# Reshaping a two-helix minibinder against a Paenibacillus receiver domain

The target is a cyclic-phosphate processing receiver domain-containing protein from Paenibacillus: MIDLFLDDLRPCPKGFHIARTVEEAVSICESNNIRRLSLDHDLGGVEGNYTLTGYDFCKWLVEKWVLGDYSALPEAIFLHTSNPVGRDNMRQILHRYNPGEVKVYNSPMPEYNLATGGFVEGF

The starting binder has 89 residues: MSEEEKGKLKEKAKRALDWMGFEIPDSFEKFDRQIKEFREEMLSELGKGGDPEKIRKIINKFKRDVKFFVSSIETSLKRLKIADELAKQ

Here is the predicted structure of the unmutated complex.
């Protein structure tokens, strides 16, 4: 199992696999069993040309959950975005269509400092 | 098909219908915004003289939005496979 970090700009947490786009995140999820997901919402990058968001990834995931098209469920999903509307939209569909005991947190992982964009010392 | 299997299929169909009732309107709303954004960006760039490289970027962004929208609708067809299974009863 692996840990996956979806974010277009922030540094990847230690031991996590990085996806910079929804397509990359989907590809990694299709090839691996995921233990923990940490998701941003806004994925437009510096140039703003990318129109998919972490919400679009959550819709892909919910589609898999609804169809039963998965071999394993992640233990936890962390919504590390600073966009409160996007975070709430992601949380709502992940909660409503949760097929089991996937824990969904309205916060970044404890070891990741969203304000500095890096790891919190001591994790 | 056993009664247990029929019950599980009905529950799967109910979840898929509930998701469809949320997801399809959500996808249309997003695409409507993307069309408006494309029009605004293109009209703004044409008003500035129409830099070919910027025009190409605007068009390519919208082509990607269209492809994503079509893919979302095509994916929703997978939900109809559940209906096909129910109809075999």
């Amino acid at each position: 199992m692996i840990d996956l970090f979806l974010d277009d700009l922030r540094p990847c947490p230690k031991g996590f696999h990085i996806a910079r786009t929804v397509e990359e995140a989907v590809s990694i999820c299709e090839s691996n069993n995921i233990r923990r997901l940490s998701l941003d919402h806004d994925l437009g990058g510096v140039e703003g040309n990318y129109t998919l968001t972490g919400y679009d990834f959550c819709k892909w995931l919910v589609e898999k959950w609804v169809l039963g098209d998965y071999s394993a469920l992640p233990e936890a999903i962390f919504l590390h975005t600073s966009n409160p509307v996007g975070r709430d939209n992601m949380r709502q569909i992940l909660h409503r269509y949760n097929p089991g005991e996937v824990k969904v947190y309205n916060s970044p992982m404890p070891e990741y400092n969203l304000a500095t964009g890096g790891f919190v010392e001591g994790f | 098909m056993s009664e247990e299997e029929k019950g599980k299929l009905k529950e799967k169909a109910k979840r898929a219908l509930d998701w469809m009732g949320f997801e399809i309107p959500d996808s249309f709303e997003k695409f409507d915004r993307q069309i408006k954004e494309f029009r605004e960006e293109m009209l703004s760039e044409l008003g500035k003289g129409g830099d070919p490289e910027k025009i190409r970027k605007i068009i390519n962004k919208f082509k990607r939005d269209v492809k994503f929208f079509v893919s979302s609708i095509e994916t929703s067809l997978k939900r109809l496979k559940i209906a096909d299974e129910l109809a075999k009863q």

The site on the target includes a loop around T51, a helix running through Y55, K59, E63 and L67, and a helical patch bearing I93, R96 and Y97. Both binder helices lie against it.

All structures and binding effects here are computed, and however reasonable they look, none has been measured. Each mutant is compared with the parent sequence, meaning the best design up to that point.

## E23N, T75N and R79L

Binder E23 lies against target K59. On the second helix, T75 touches target E63, and R79 forms a salt bridge with it.

The mutant ranks better and becomes the parent sequence. N23 only grazes target K59 and E63, N75 hydrogen-bonds to E63, and L79 settles against V66 and L67. The new hydrogen bond and nonpolar contact may outweigh the lost salt bridge, though their separate effects are unknown.

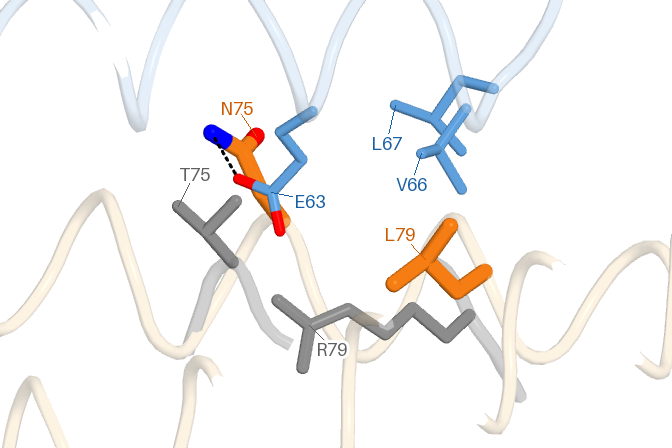
R79L and T75N near target E63, V66 and L67, with old side chains in gray, new ones in orange and target residues in blue. Throughout, dashed lines are the polar contacts of just the one model drawn; only those that persist from model to model count as bonds in the text.

## F28L, S76Q and L86Y

Binder F28 and L86 have no lasting contact with the target, while S76 just brushes target E63.

This combination is predicted to boost binding and is carried forward. L28 and Y86 stay off the interface, but Q76 hydrogen-bonds to target E63. Glutamine's longer reach could explain the gain, although the other replacements may contribute.

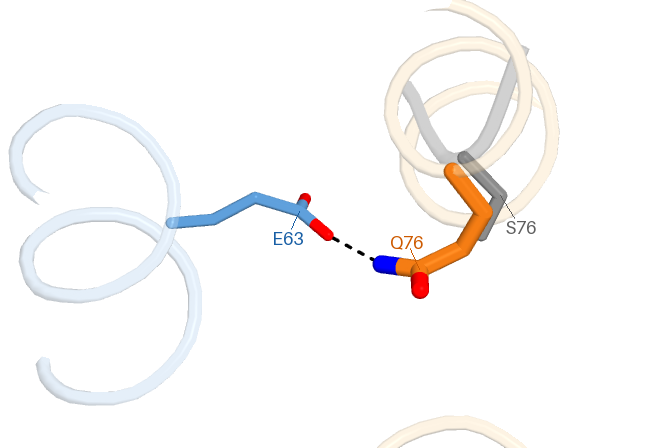
S76Q beside target E63.

## D65N

Binder D65, on the second helix, rests against T51 in the target's loop and hydrogen-bonds to it.

The mutant ranks worse, so D65 stays. Asparagine keeps the hydrogen bond but loses the close packing. A charged carboxylate may be the better partner for this threonine.

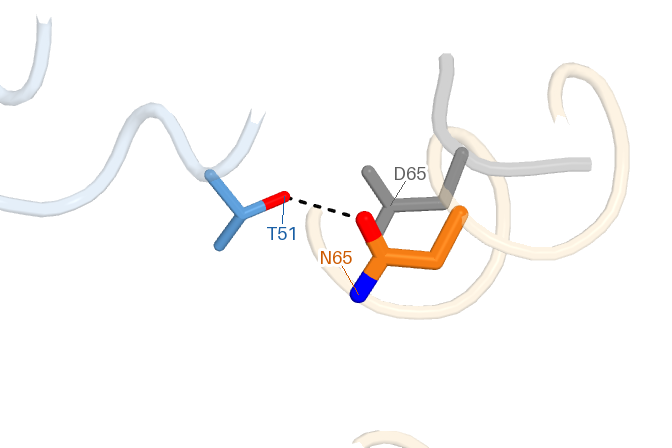
D65N beside target T51.

## M42L

Binder M42 sits on the first helix, clear of the target.

Predicted binding is essentially unchanged, and the parent sequence is kept. Leucine also stays clear, as one might expect of a conservative replacement outside the interface.

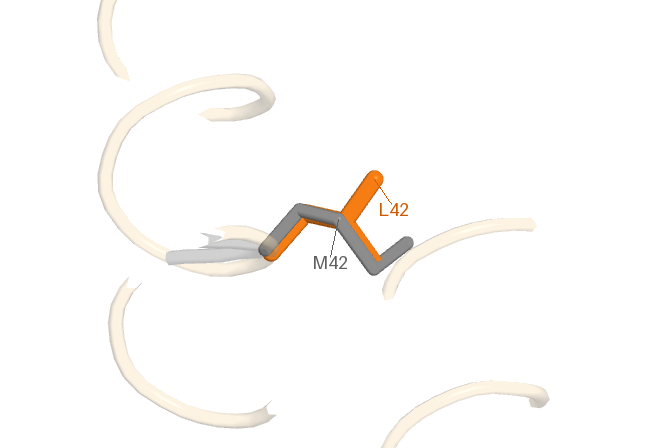
M42L, with no target residue close enough to draw.

## F22M, R64K and N75A

Binder F22 leans on target I93. R64 touches target Y50 and hydrogen-bonds to the backbone of N49, while N75 bonds to target E63.

Together these replacements are predicted to diminish binding sharply, and they are discarded. M22 shifts to target Y97, K64 only skims target E23, and A75 touches E63 but cannot hydrogen-bond through its side chain. Losing the aromatic ring or the amide may be costly, but this mutant cannot apportion the damage.

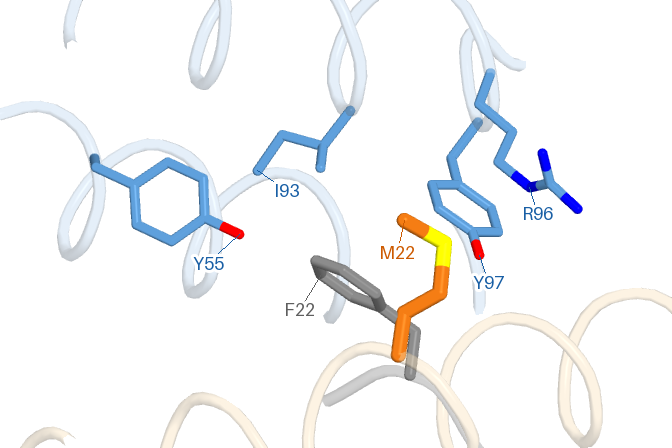
F22M among target Y55, I93, R96 and Y97.

## I35V

Binder I35, on the first helix, makes no persistent contact with the target.

With valine here, the design ranks better and becomes the parent sequence. V35 is also off the interface, but binder N23 gains a hydrogen bond to target E63. A subtle change in helix packing could be responsible.

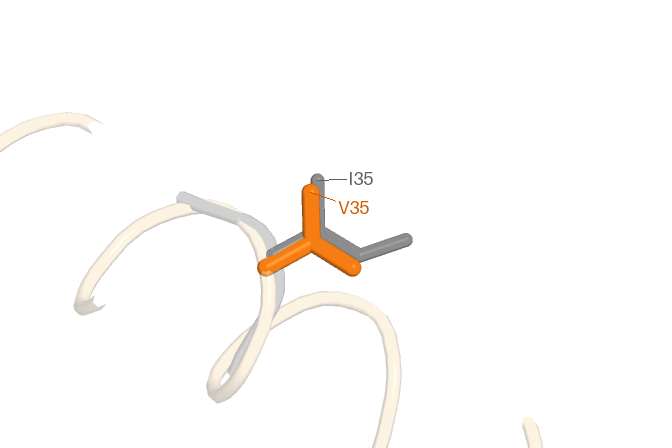
I35V, with no target residue within drawing range.

## R64Q, F68R and L79A

Binder R64 contacts target N49 and Y50, F68 nestles among target V22, L52 and D56, and L79 covers target V66 and L67.

The mutant ranks worse and is dropped. R68 forms a salt bridge with target E23, hydrogen-bonds to T51 and still touches L52, but Q64 and A79 hardly reach the target. The new polar contacts apparently fail to repay the lost packing.

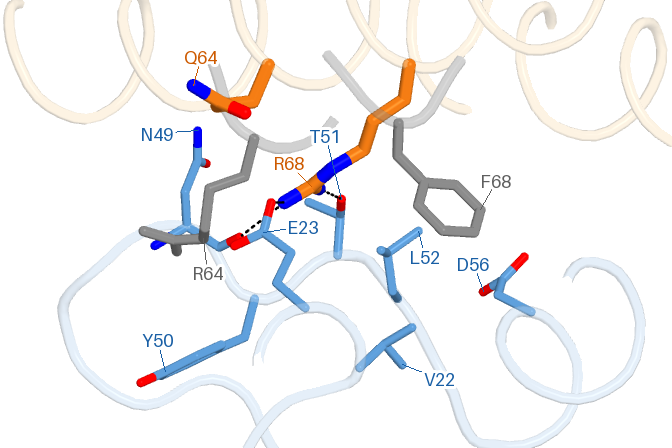
F68R and R64Q near target V22, E23, N49, Y50, T51, L52 and D56.

## I73M

Binder I73 lies on the second helix without engaging the target.

Methionine is predicted to boost binding, and it joins the parent sequence. It makes no lasting target contact either, and the contacts do not explain the gain.

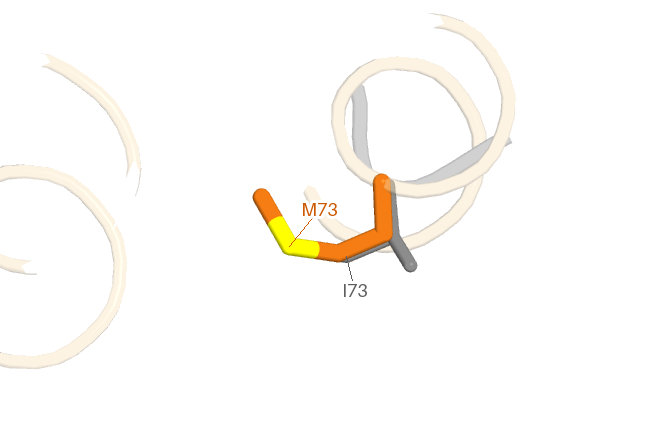
I73M, with no target residue near enough to show.

## A16E, D65N and L79E

Binder A16 lightly touches target V66, D65 bonds to target T51, and L79 rests on target V66 and L67.

This mutant ranks far worse and is rejected. It yields no reliable model of the complex, so its contacts cannot be read. D65N was already unfavorable alone, and putting carboxylates beside a nonpolar patch, near target E63, probably adds to the cost.

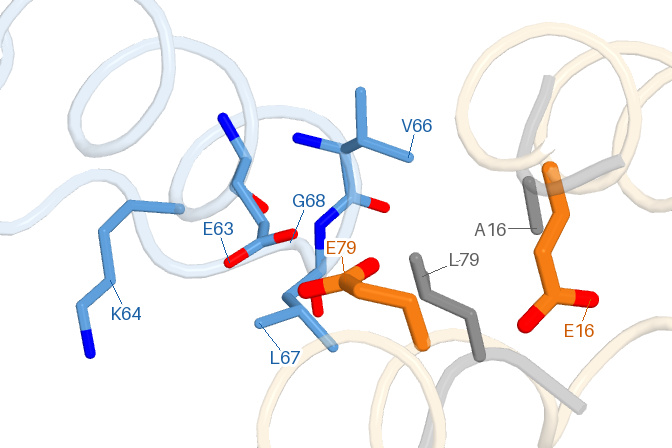
L79E and A16E, laid onto the parent sequence's pose, near target E63, K64, V66, L67 and G68.

## R64K

In the current parent sequence, binder R64 lies against target E23 and Y50 and forms a salt bridge with that glutamate.

Lysine ranks about the same, and arginine is retained. K64 keeps the positive charge but only brushes those residues, so the close contacts seem dispensable. This also suggests that F22M, N75A or both drove the earlier drop, although the parent sequence differed then.

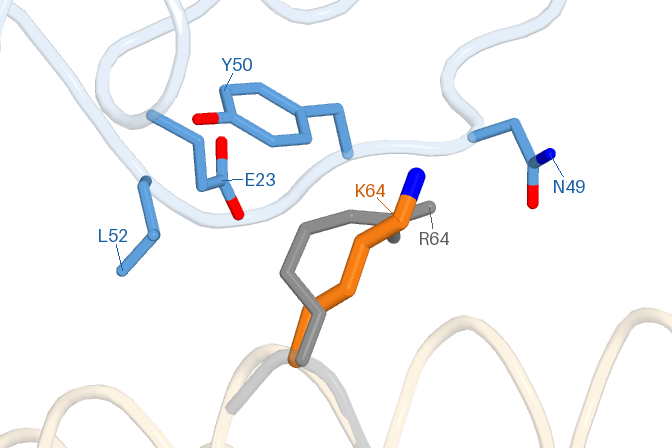
R64K near target E23, N49, Y50 and L52.

## F22W, Q34E and K78A

Binder F22 touches target I93, Q34 hydrogen-bonds to target T51, and K78 lies along target L67.

The set is predicted to diminish binding greatly and is not kept. W22 still meets target I93 and adds a hydrogen bond to Y55, but E34 and A78 retain only faint contacts. Binder D26 also loses its packing against target Y55. The larger ring may crowd this spot, though the other losses could matter as much.

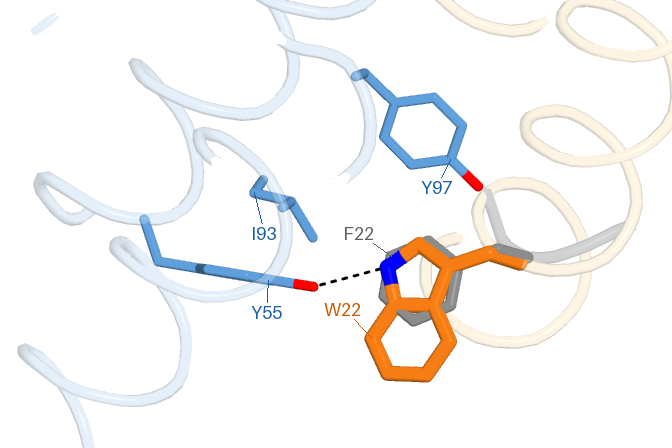
F22W beside target Y55, I93 and Y97.

## Q34M, R64D and F68Y

Binder Q34 bonds to target T51, R64 pairs with target E23, and F68 fits against target V22, L52 and D56.

The result ranks worse, leaving the parent sequence in place. M34 touches target T51 without a hydrogen bond, and D64 loses contact, perhaps repelled by target E23. Y68 keeps target L52 and hydrogen-bonds to D56 but gives up V22. Any of these could contribute.

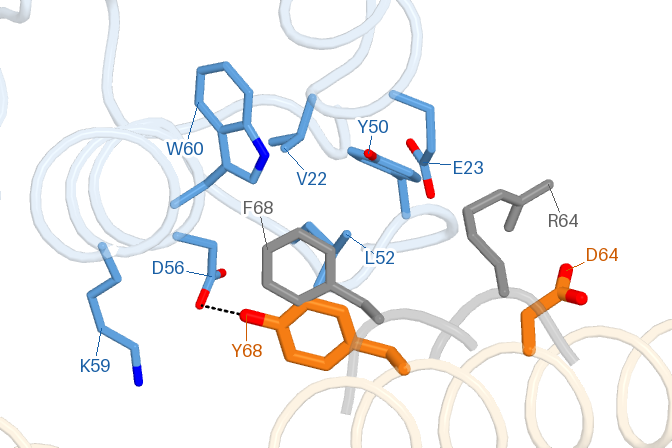
F68Y and R64D near target V22, E23, Y50, L52, D56, K59 and W60.

## W19L, P52E and F68E

Binder W19 spreads across target K59, V62, E63, V66 and Y97 and hydrogen-bonds to E63. P52 is away from the target, and F68 sits against target V22, L52 and D56.

These replacements rank far worse and are set aside. L19 keeps much of the packing but loses target K59 and the bond to E63. Binder E52 stays away, and E68 scarcely meets target L52. Removing both aromatic rings, while placing an acid near target D56, is the likely cause.

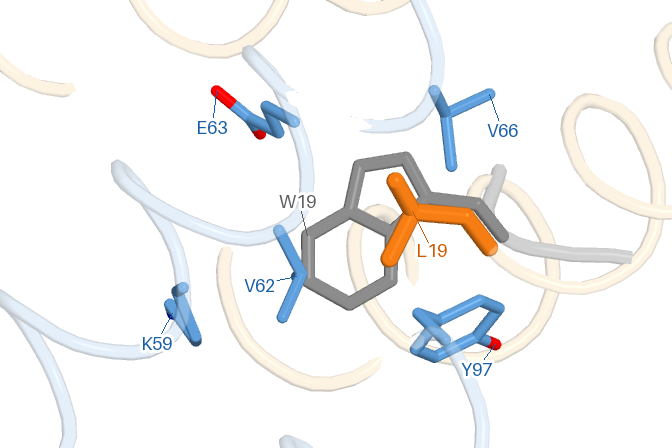
W19L among target K59, V62, E63, V66 and Y97.

## S27N, R64Q and F68M

Binder S27 hydrogen-bonds to target K59, R64 contacts target E23 and Y50, and F68 touches target V22, L52 and D56.

The mutant is predicted to diminish binding severely and goes no further. N27 preserves its hydrogen bond, but Q64 disengages and M68 holds only target L52. Binder K30 and Q34 also lose their bonds to target T51, suggesting a looser fit along the loop.

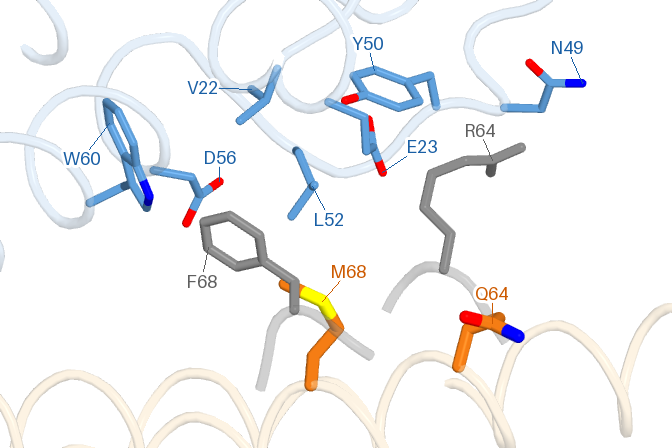
F68M and R64Q near target V22, E23, N49, Y50, L52, D56 and W60.

## D26A

Binder D26, on the first helix, touches and hydrogen-bonds to target Y55 and forms a salt bridge with K59.

Alanine ranks far worse, so aspartate remains. A26 makes none of these contacts. Because the replacement is made alone, it points clearly to this side chain as an anchor, probably because one carboxylate serves both a hydroxyl and a positive charge.

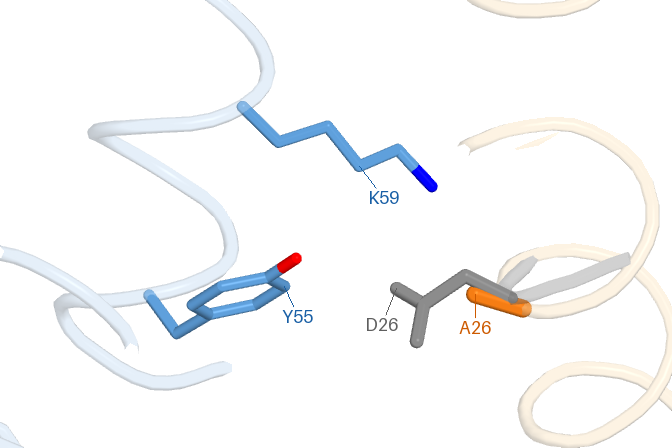
D26A beside target Y55 and K59.

## D18K, R39I and S72D

Binder D18 forms a salt bridge with target R96 and hydrogen-bonds to Y97. R39 is off the interface, and S72 hydrogen-bonds to target E63.

The combination is predicted to diminish binding and is not adopted. None of the new residues holds a contact with the target. Like charges offer a plausible reason: K18 is placed near target R96, and D72 near target E63.

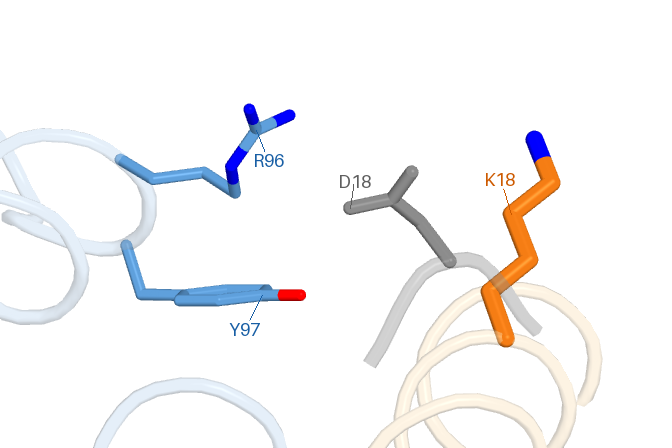
D18K near target R96 and Y97.

## The resulting design

The best design carries E23N, F28L, I35V, I73M, T75N, S76Q, R79L and L86Y. It ranks far better than the start, and its interface is modelled with confidence.

Its sequence is: MSEEEKGKLKEKAKRALDWMGFNIPDSLEKFDRQVKEFREEMLSELGKGGDPEKIRKIINKFKRDVKFFVSSMENQLKLLKIADEYAKQ

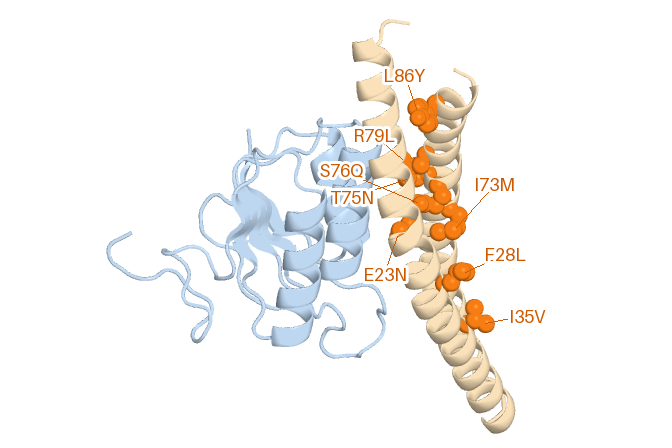
The final complex, with the target in pale blue, the binder in pale orange and side chains that differ from the start as orange spheres.

## What this target wants

The predictions favor carboxylates at binder position 26, facing target Y55 and K59, and at position 65, facing target T51. Single replacements support both, most strongly D26. Binder D18 appears to suit target R96 and Y97 in a similar way.

The favored nonpolar contacts come from binder W19 across the central target helix, F22 on target I93, F68 by target V22 and L52, and L79 on target V66 and L67. Around target E63, the best model places neutral hydrogen-bond donors: binder N23, S72, N75 and Q76. These preferences rest largely on combined replacements and are less certain. At binder position 64, arginine and lysine do about equally well.

The predictions argue against shrinking the aromatic anchors, putting charges against the target's V66 and L67 patch, or facing its E23, D56, E63 or R96 with a like charge. They also favor binder V35 and M73, a reminder that positions outside the interface can affect predicted binding.